Target, a sensor histidine kinase from Micrococcales: MSAQPSTPTLTEAPDLGALLVDAVTVVAAAACRRSLLFTVDLDDEPLDLALPSAAWHDLVVSVLARAVATLPPGTEVALSLTRRAGLLTLRLSDTGPGVAPAASDGGITREAVEALGGGLEVTAVAGVGNVVGLTWSGGARGRHLTAV

Starting nanobody, numbered sequentially along the chain: EVQLVESGGGVVQPGGSLRLSCAASGFLAEDDILYWYRQAAGIERELIAAIMGDVVSIYVDSVKGRFTISRDNSENTMYLQMNSLRAEDTGLYYCARSRDSSYLKARQGLGIDSWGQGTLVTVSS

Modelled complex:
Amino acid sequence: MSAQPSTPTLTEAPDLGALLVDAVTVVAAAACRRSLLFTVDLDDEPLDLALPSAAWHDLVVSVLARAVATLPPGTEVALSLTRRAGLLTLRLSDTGPGVAPAASDGGITREAVEALGGGLEVTAVAGVGNVVGLTWSGGARGRHLTAV
Amino acid sequence: EVQLVESGGGVVQPGGSLRLSCAASGFLAEDDILYWYRQAAGIERELIAAIMGDVVSIYVDSVKGRFTISRDNSENTMYLQMNSLRAEDTGLYYCARSRDSSYLKARQGLGIDSWGQGTLVTVSS
Repeated sequence: MSAQPSTPTLTEAPDLGALLVDAVTVVAAAACRRSLLFTVDLDDEPLDLALPSAAWHDLVVSVLARAVATLPPGTEVALSLTRRAGLLTLRLSDTGPGVAPAASDGGITREAVEALGGGLEVTAVAGVGNVVGLTWSGGARGRHLTAV
Repeated sequence: EVQLVESGGGVVQPGGSLRLSCAASGFLAEDDILYWYRQAAGIERELIAAIMGDVVSIYVDSVKGRFTISRDNSENTMYLQMNSLRAEDTGLYYCARSRDSSYLKARQGLGIDSWGQGTLVTVSS
């Protein structure tokens, strides 16, 4: 694998999709014991944003762990990570009873998301499930002032 | 060592379906990550789907909603159900295994310790 001359290592331009998969891997054994099914949908291109990678990863693990601990067995969880119009969105939707367990608990998750400069939105739809959206704004790789 | 053999490729019309199989000989651990890659003519292999155990499925945007990856541990076999096929889905499809759960490496085609030989899918218009 060749390095580009002026480009730092991959760790300085994180692939948030890979970090999301890593976070799901952390909870996979517990999800299996709870009979939960995860589907992860990623953009075709690497998603990068100037975020503290370790803190973002830890936040995502905490959200997933709370979901695994609280969702009924048999629940399906869909994760997607997308960027549109400069907004990075991590969306978690589940087929649970329509009461969002961890991310809607009124404080801890919201504070952690906001500490990373992001926003949290939780929607519960009776008979359909929960949707948790975590958002961050920022530019694409190479569009920061250092690239120009 | 694990040997992987793909099957199920063929010729299909746009909008059609195919189911690919990847049979493994040898031991697969439950936490091994299994992958499907696709290679169109003149293009490098691209990762399109992954499965860990039988509970985590991962898809790239170009195939989500149309392809379903699954795994039958009792038969030591992975599957790719491909629906709503398009001309751009034409190519060689490879299955692969990694023992070190590094999706970042796999996205770059790295860290794979077993590759299948590929099965051809042709979507004719």

All structures and outcomes here are computed predictions, not measurements.

## Mutant 1: position 103

The CDR3 change p.Tyr103Lys is predicted to weaken binding greatly. Binder Tyr103 rests against Ala18 and Val21 on a target helix and Leu42 on a target strand, whereas the mutant cannot be placed reliably. A charged side chain probably suits this nonpolar patch poorly. The starting nanobody remains the working design.

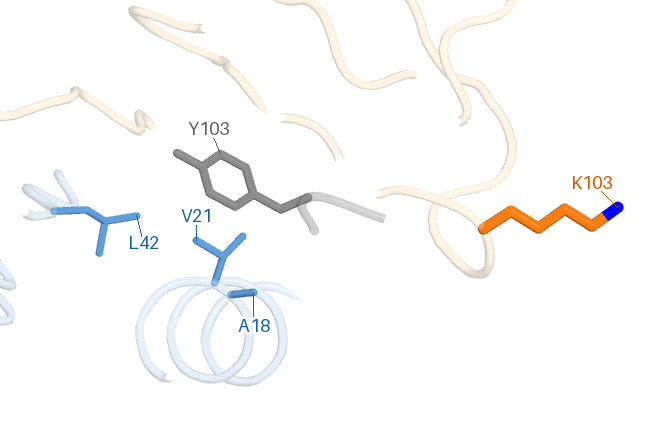
The p.Tyr103Lys change laid onto the earlier pose, with the old side chain gray, the new one orange, and target Ala18, Val21 and Leu42 blue. Dashes in these pictures mark polar contacts in a single prediction; a bond that most other predictions lack is treated as absent in the text.

## Mutant 2: position 59

With p.Tyr59Trp in CDR2, predicted binding is reduced. Either ring lies against target Thr39, and the backbone still hydrogen-bonds to target Val40 and Leu42. Elsewhere, target Asp41 gains a salt bridge with binder Lys64 but also sits near the like charge of binder Asp61. These mixed shifts do not clearly explain the loss. Tyr59 stays.

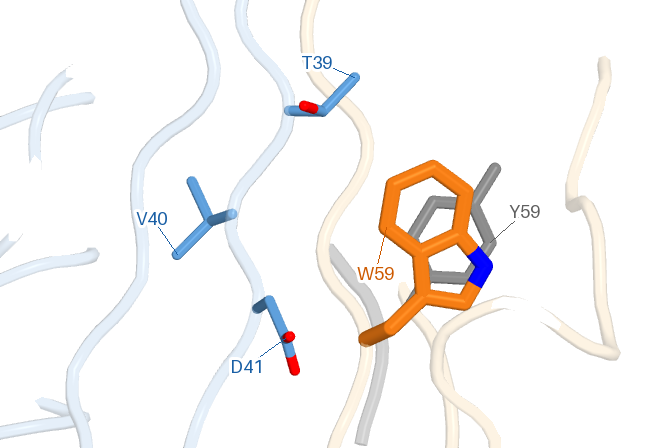
The p.Tyr59Trp change beside target Thr39, Val40 and Asp41.

## Mutant 3: position 57

The CDR2 mutant p.Ser57Gly is predicted to bind more weakly. Backbone hydrogen bonds to target Phe38 and Val40 persist, so no lost contact accounts for this. Glycine's flexibility may make it costlier to hold this segment alongside the target strand. The change is dropped.

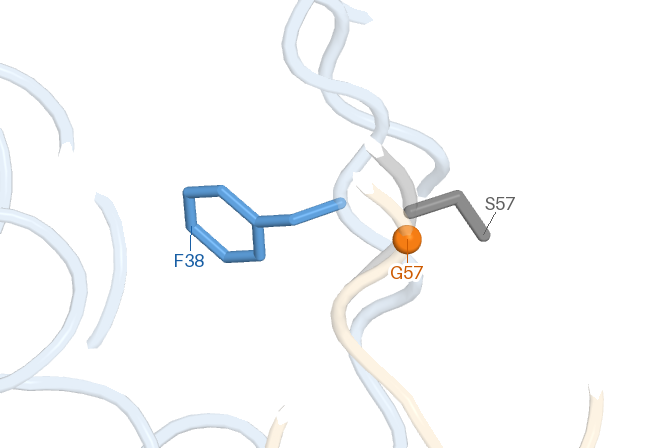
The p.Ser57Gly change next to target Phe38.

## Mutant 4: position 103

With p.Tyr103Trp, predicted binding is improved. Tryptophan meets target Ala18, Val21 and Leu42, just as tyrosine does. Its larger ring system plausibly covers this hydrophobic patch between helix and strand more fully. Trp103 enters the working design.

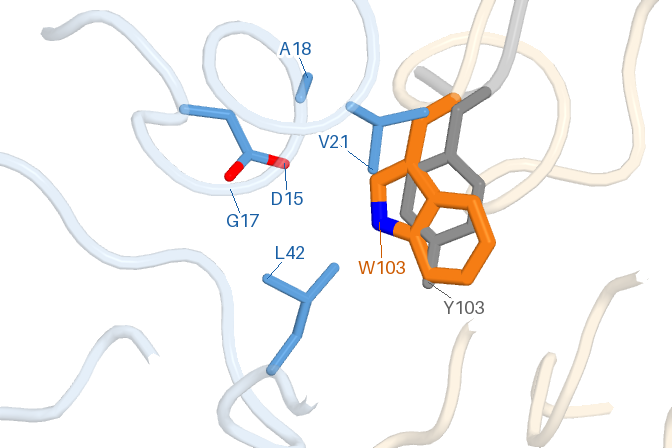
The p.Tyr103Trp change among target Asp15, Gly17, Ala18, Val21 and Leu42.

## Mutant 5: position 53

In CDR2, p.Gly53Arg is predicted to boost binding. Glycine makes no lasting contact, while arginine lies along Ala28, Ala29 and Cys32 of the target helix. These partners are uncharged, so the benefit probably comes from burying the side chain's long aliphatic portion. Arg53 is carried forward with Trp103.

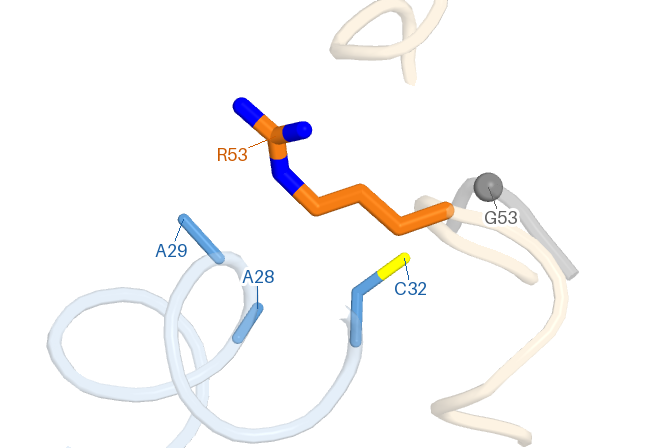
The p.Gly53Arg change with target Ala28, Ala29 and Cys32.

## Mutant 6: position 102

The CDR3 change p.Ser102Thr leaves predicted binding essentially unchanged. Both small hydroxyl residues only graze target Asp22, and the added methyl group appears to find nothing to engage. The working design keeps Ser102.

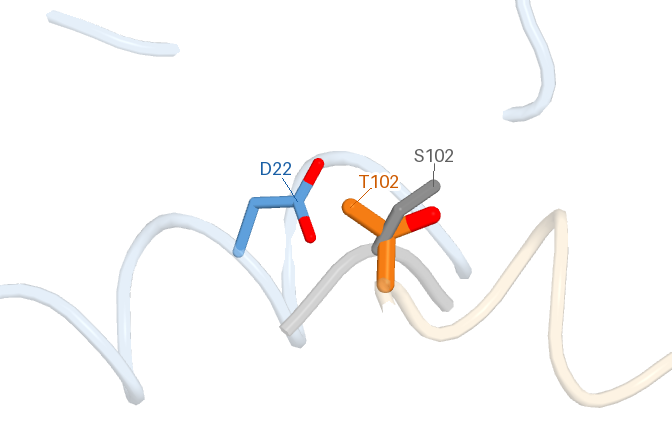
The p.Ser102Thr change near target Asp22.

## Mutant 7: position 58

Carrying p.Ile58Phe in CDR2, the nanobody is predicted to bind far worse. Binder Ile58 nestles against target Val21, Val40 and Leu42. Phenylalanine loses the Leu42 contact, and a new hydrogen bond from binder Ser57 to the target Phe38 backbone does not compensate. Both side chains are hydrophobic, which suggests that the rigid ring is too bulky or poorly shaped for the site. Ile58 is retained.

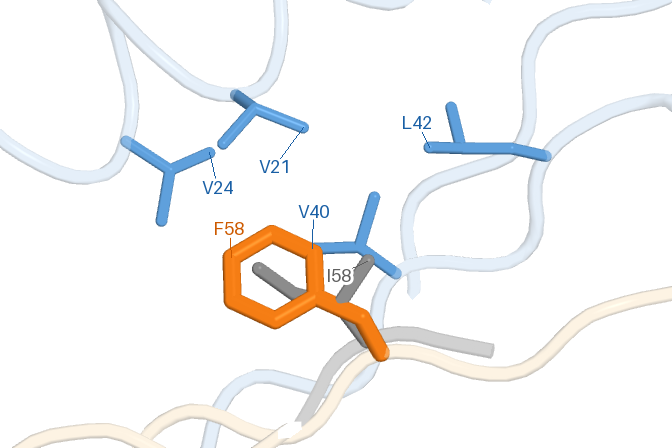
The p.Ile58Phe change amid target Val21, Val24, Val40 and Leu42.

## Mutant 8: positions 29, 57, 103 and 108

For p.Ala29Ser/p.Ser57Thr/p.Trp103Phe/p.Gln108Arg, predicted binding is about the same. Binder Thr57 preserves the strand pairing and adds hydrogen bonds to target Thr39 and the Phe38 backbone. Binder Phe103 covers the same hydrophobic patch as tryptophan, and its backbone bonds to target Asp22. Binder positions 29 in CDR1 and 108 in CDR3 have no persistent contact before or after. The added bonds bring no net gain, though individual effects could be cancelling. None of these changes is kept.

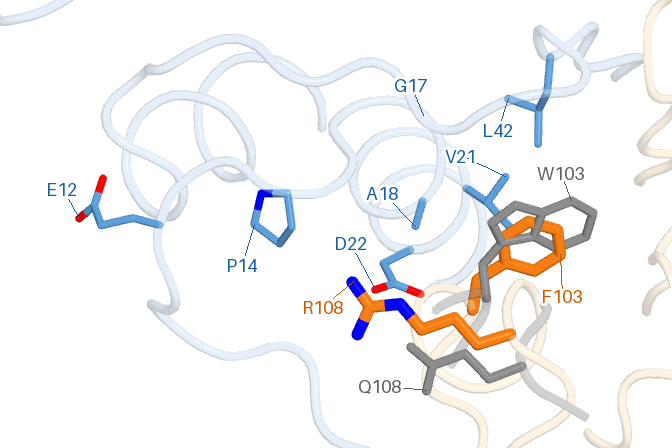
The p.Trp103Phe/p.Gln108Arg changes with target Glu12, Pro14, Ala18, Val21, Asp22 and Leu42.

## Mutant 9: position 59

The change p.Tyr59Lys is predicted to diminish binding. Lysine maintains the backbone bonds to target Val40 and Leu42 but gives up the contact with target Thr39. Since tryptophan also falls short, the particular size and shape of tyrosine seem to suit this strand surface. Tyr59 remains.

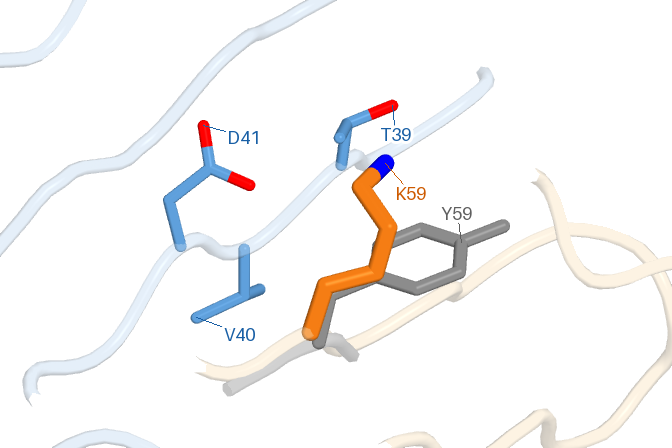
The p.Tyr59Lys change beside target Thr39, Val40 and Asp41.

## Mutant 10: position 107

With p.Arg107Tyr in CDR3, predicted binding is sharply reduced. Binder Arg107 forms a salt bridge with Asp15 in a target loop, while tyrosine instead hydrogen-bonds to the backbone of target Asp44. That neutral interaction is apparently a poor substitute for a positive charge in this acidic region. The working design keeps Arg107.

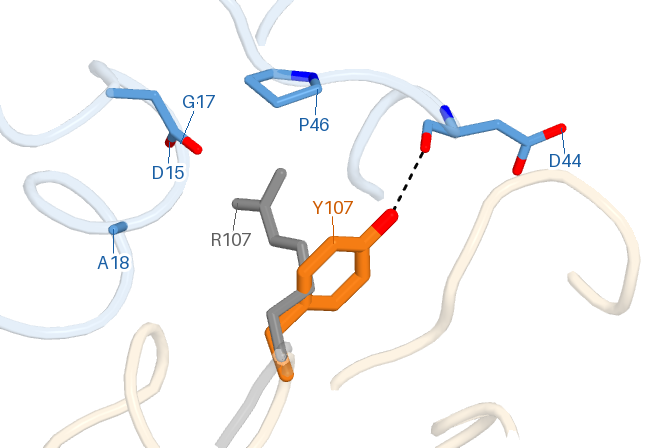
The p.Arg107Tyr change with target Asp15, Gly17, Ala18, Asp44 and Pro46.

## Mutant 11: positions 53, 56, 102 and 107

The combination p.Arg53His/p.Val56Ala/p.Ser102Leu/p.Arg107Gly is predicted to bind much more weakly. No dependable model of the complex emerges, so only the old contacts offer clues. Glycine cannot form the salt bridge to target Asp15, and alanine offers less surface where binder Val56 meets target Val24, Ala28 and Phe38. The helix contacts of binder Arg53 may suffer too. No single change can be blamed, and all are discarded.

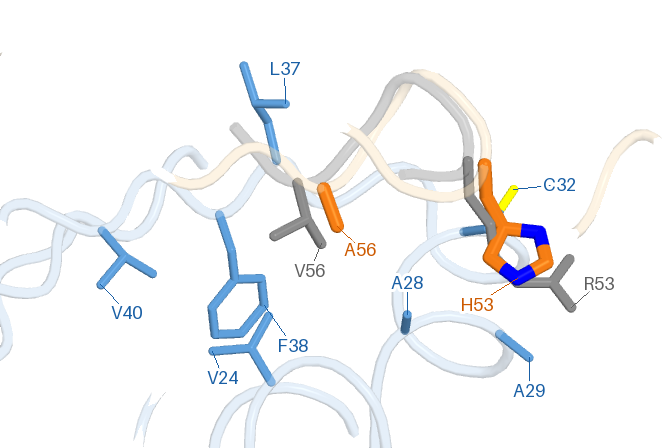
The p.Arg53His/p.Val56Ala changes with target Val24, Ala28, Ala29, Cys32, Leu37, Phe38 and Val40.

## Mutant 12: position 33

After p.Ile33Val in CDR1, predicted binding is effectively unchanged. Neither residue consistently reaches the target, so trimming a methyl group presumably leaves the interface undisturbed. Ile33 stays.

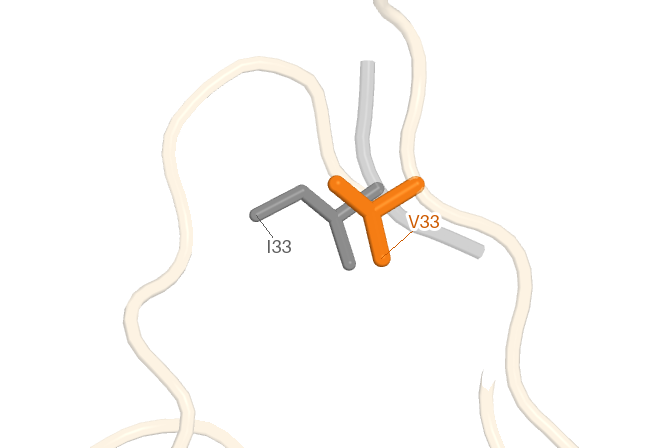
The p.Ile33Val change, with no target residue near enough to draw.

## Mutant 13: positions 53, 55, 59 and 103

Together, p.Arg53Leu/p.Val55Trp/p.Tyr59Leu/p.Trp103Ile are predicted to weaken binding severely. The mutant's placement on the target is uncertain. In the working design, binder Val55 sits against target Cys32 and Leu37 and pairs its backbone with target Phe38, and tryptophan might crowd that spot. The rings at binder positions 59 and 103 also disappear. These effects cannot be separated, but hydrophobicity alone seems insufficient. The set is dropped.

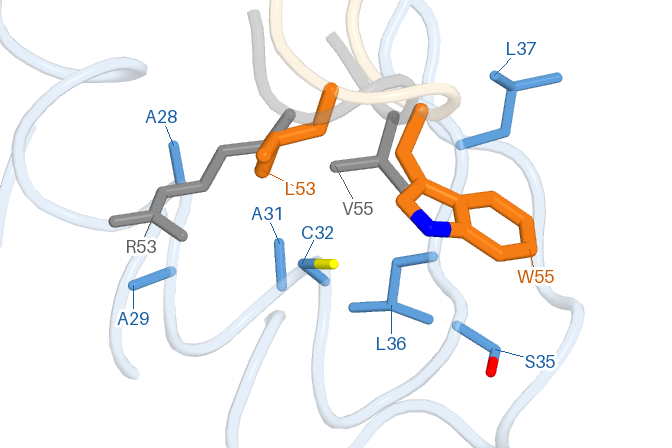
The p.Val55Trp/p.Arg53Leu changes with target Ala28, Ala29, Ala31, Cys32, Ser35, Leu36 and Leu37.

## Mutant 14: position 102

The p.Ser102His mutant is predicted to bind worse. Serine's glancing contact with target Asp22 disappears, which hardly explains the decline. Given that threonine is tolerated, the larger histidine may disturb CDR3 next to binder Trp103. Ser102 is retained.

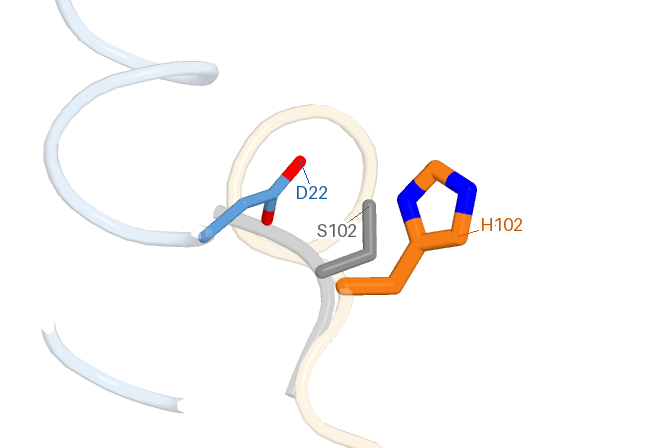
The p.Ser102His change with target Asp22.

## Mutant 15: positions 54, 57, 103 and 104

The set p.Asp54Ser/p.Ser57Lys/p.Trp103Met/p.Leu104Ala is predicted to strengthen binding. Binder Lys57 keeps the strand pairing and now leans on target Leu37. Binder Met103 still covers target Ala18, Val21 and Leu42, and adds a backbone hydrogen bond to target Asp22. Like their predecessors, binder Ser54 only brushes target Leu37, and binder Ala104 only skims target Asp15 and Ala18.

Elsewhere, binder Arg107 gains contact with target Leu42 and a hydrogen bond to the target Asp43 backbone. Binder Val55, Asp61 and Ser62 lose interactions with target Leu37, Asp43 and Asp44, respectively. Flexible methionine may let CDR3 settle differently, and a more positive binder may suit this acidic target, but no change can be credited alone. The whole set joins the working design.

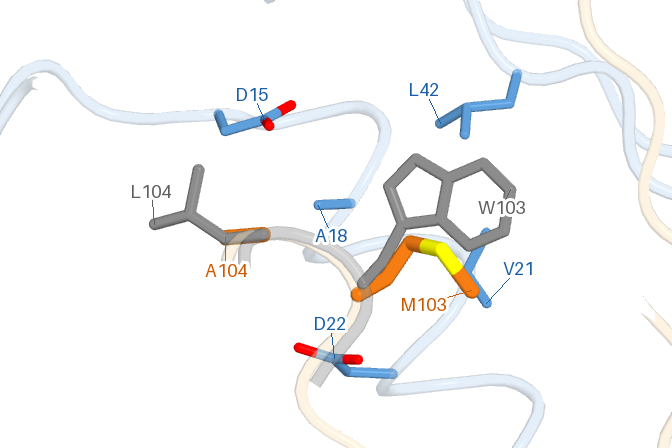
The p.Trp103Met/p.Leu104Ala changes, with the old binder laid onto the new pose, near target Asp15, Ala18, Val21, Asp22 and Leu42.

## Final design

Mutant 15 is the best overall and is predicted to bind far more tightly than the starting nanobody, from which it differs by p.Gly53Arg/p.Asp54Ser/p.Ser57Lys/p.Tyr103Met/p.Leu104Ala.

Final sequence: EVQLVESGGGVVQPGGSLRLSCAASGFLAEDDILYWYRQAAGIERELIAAIMRSVVKIYVDSVKGRFTISRDNSENTMYLQMNSLRAEDTGLYYCARSRDSSMAKARQGLGIDSWGQGTLVTVSS

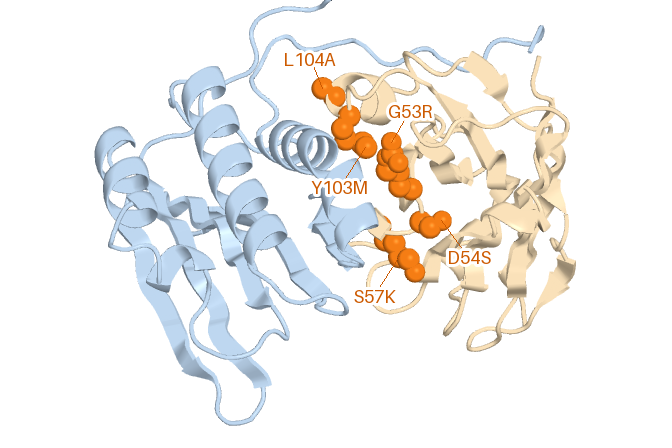
The final complex, with the target pale blue, the binder pale orange and side chains that differ from the start as orange spheres.

## What the target wants

The predictions favor a CDR2 whose backbone, at positions 55, 57 and 59, pairs with target Phe38, Val40 and Leu42. They support keeping compact, branched side chains at binder Val55, Val56 and Ile58, although only Ile58 is tested alone, and tyrosine at 59. Binder position 57 accepts serine or, within combinations, threonine or lysine. Arginine at 53 extends the interface along the target helix.

In CDR3, the predictions favor a sizeable hydrophobic residue at 103 over target Ala18, Val21 and Leu42: tryptophan as a single change, or methionine within the final set. They also favor keeping binder Arg107 opposite target Asp15, and a small residue at 102.

Changes to avoid in the binder, as modelled, are glycine at 57, phenylalanine at 58, tryptophan or lysine at 59, histidine at 102, lysine at 103 and loss of the positive charge at 107.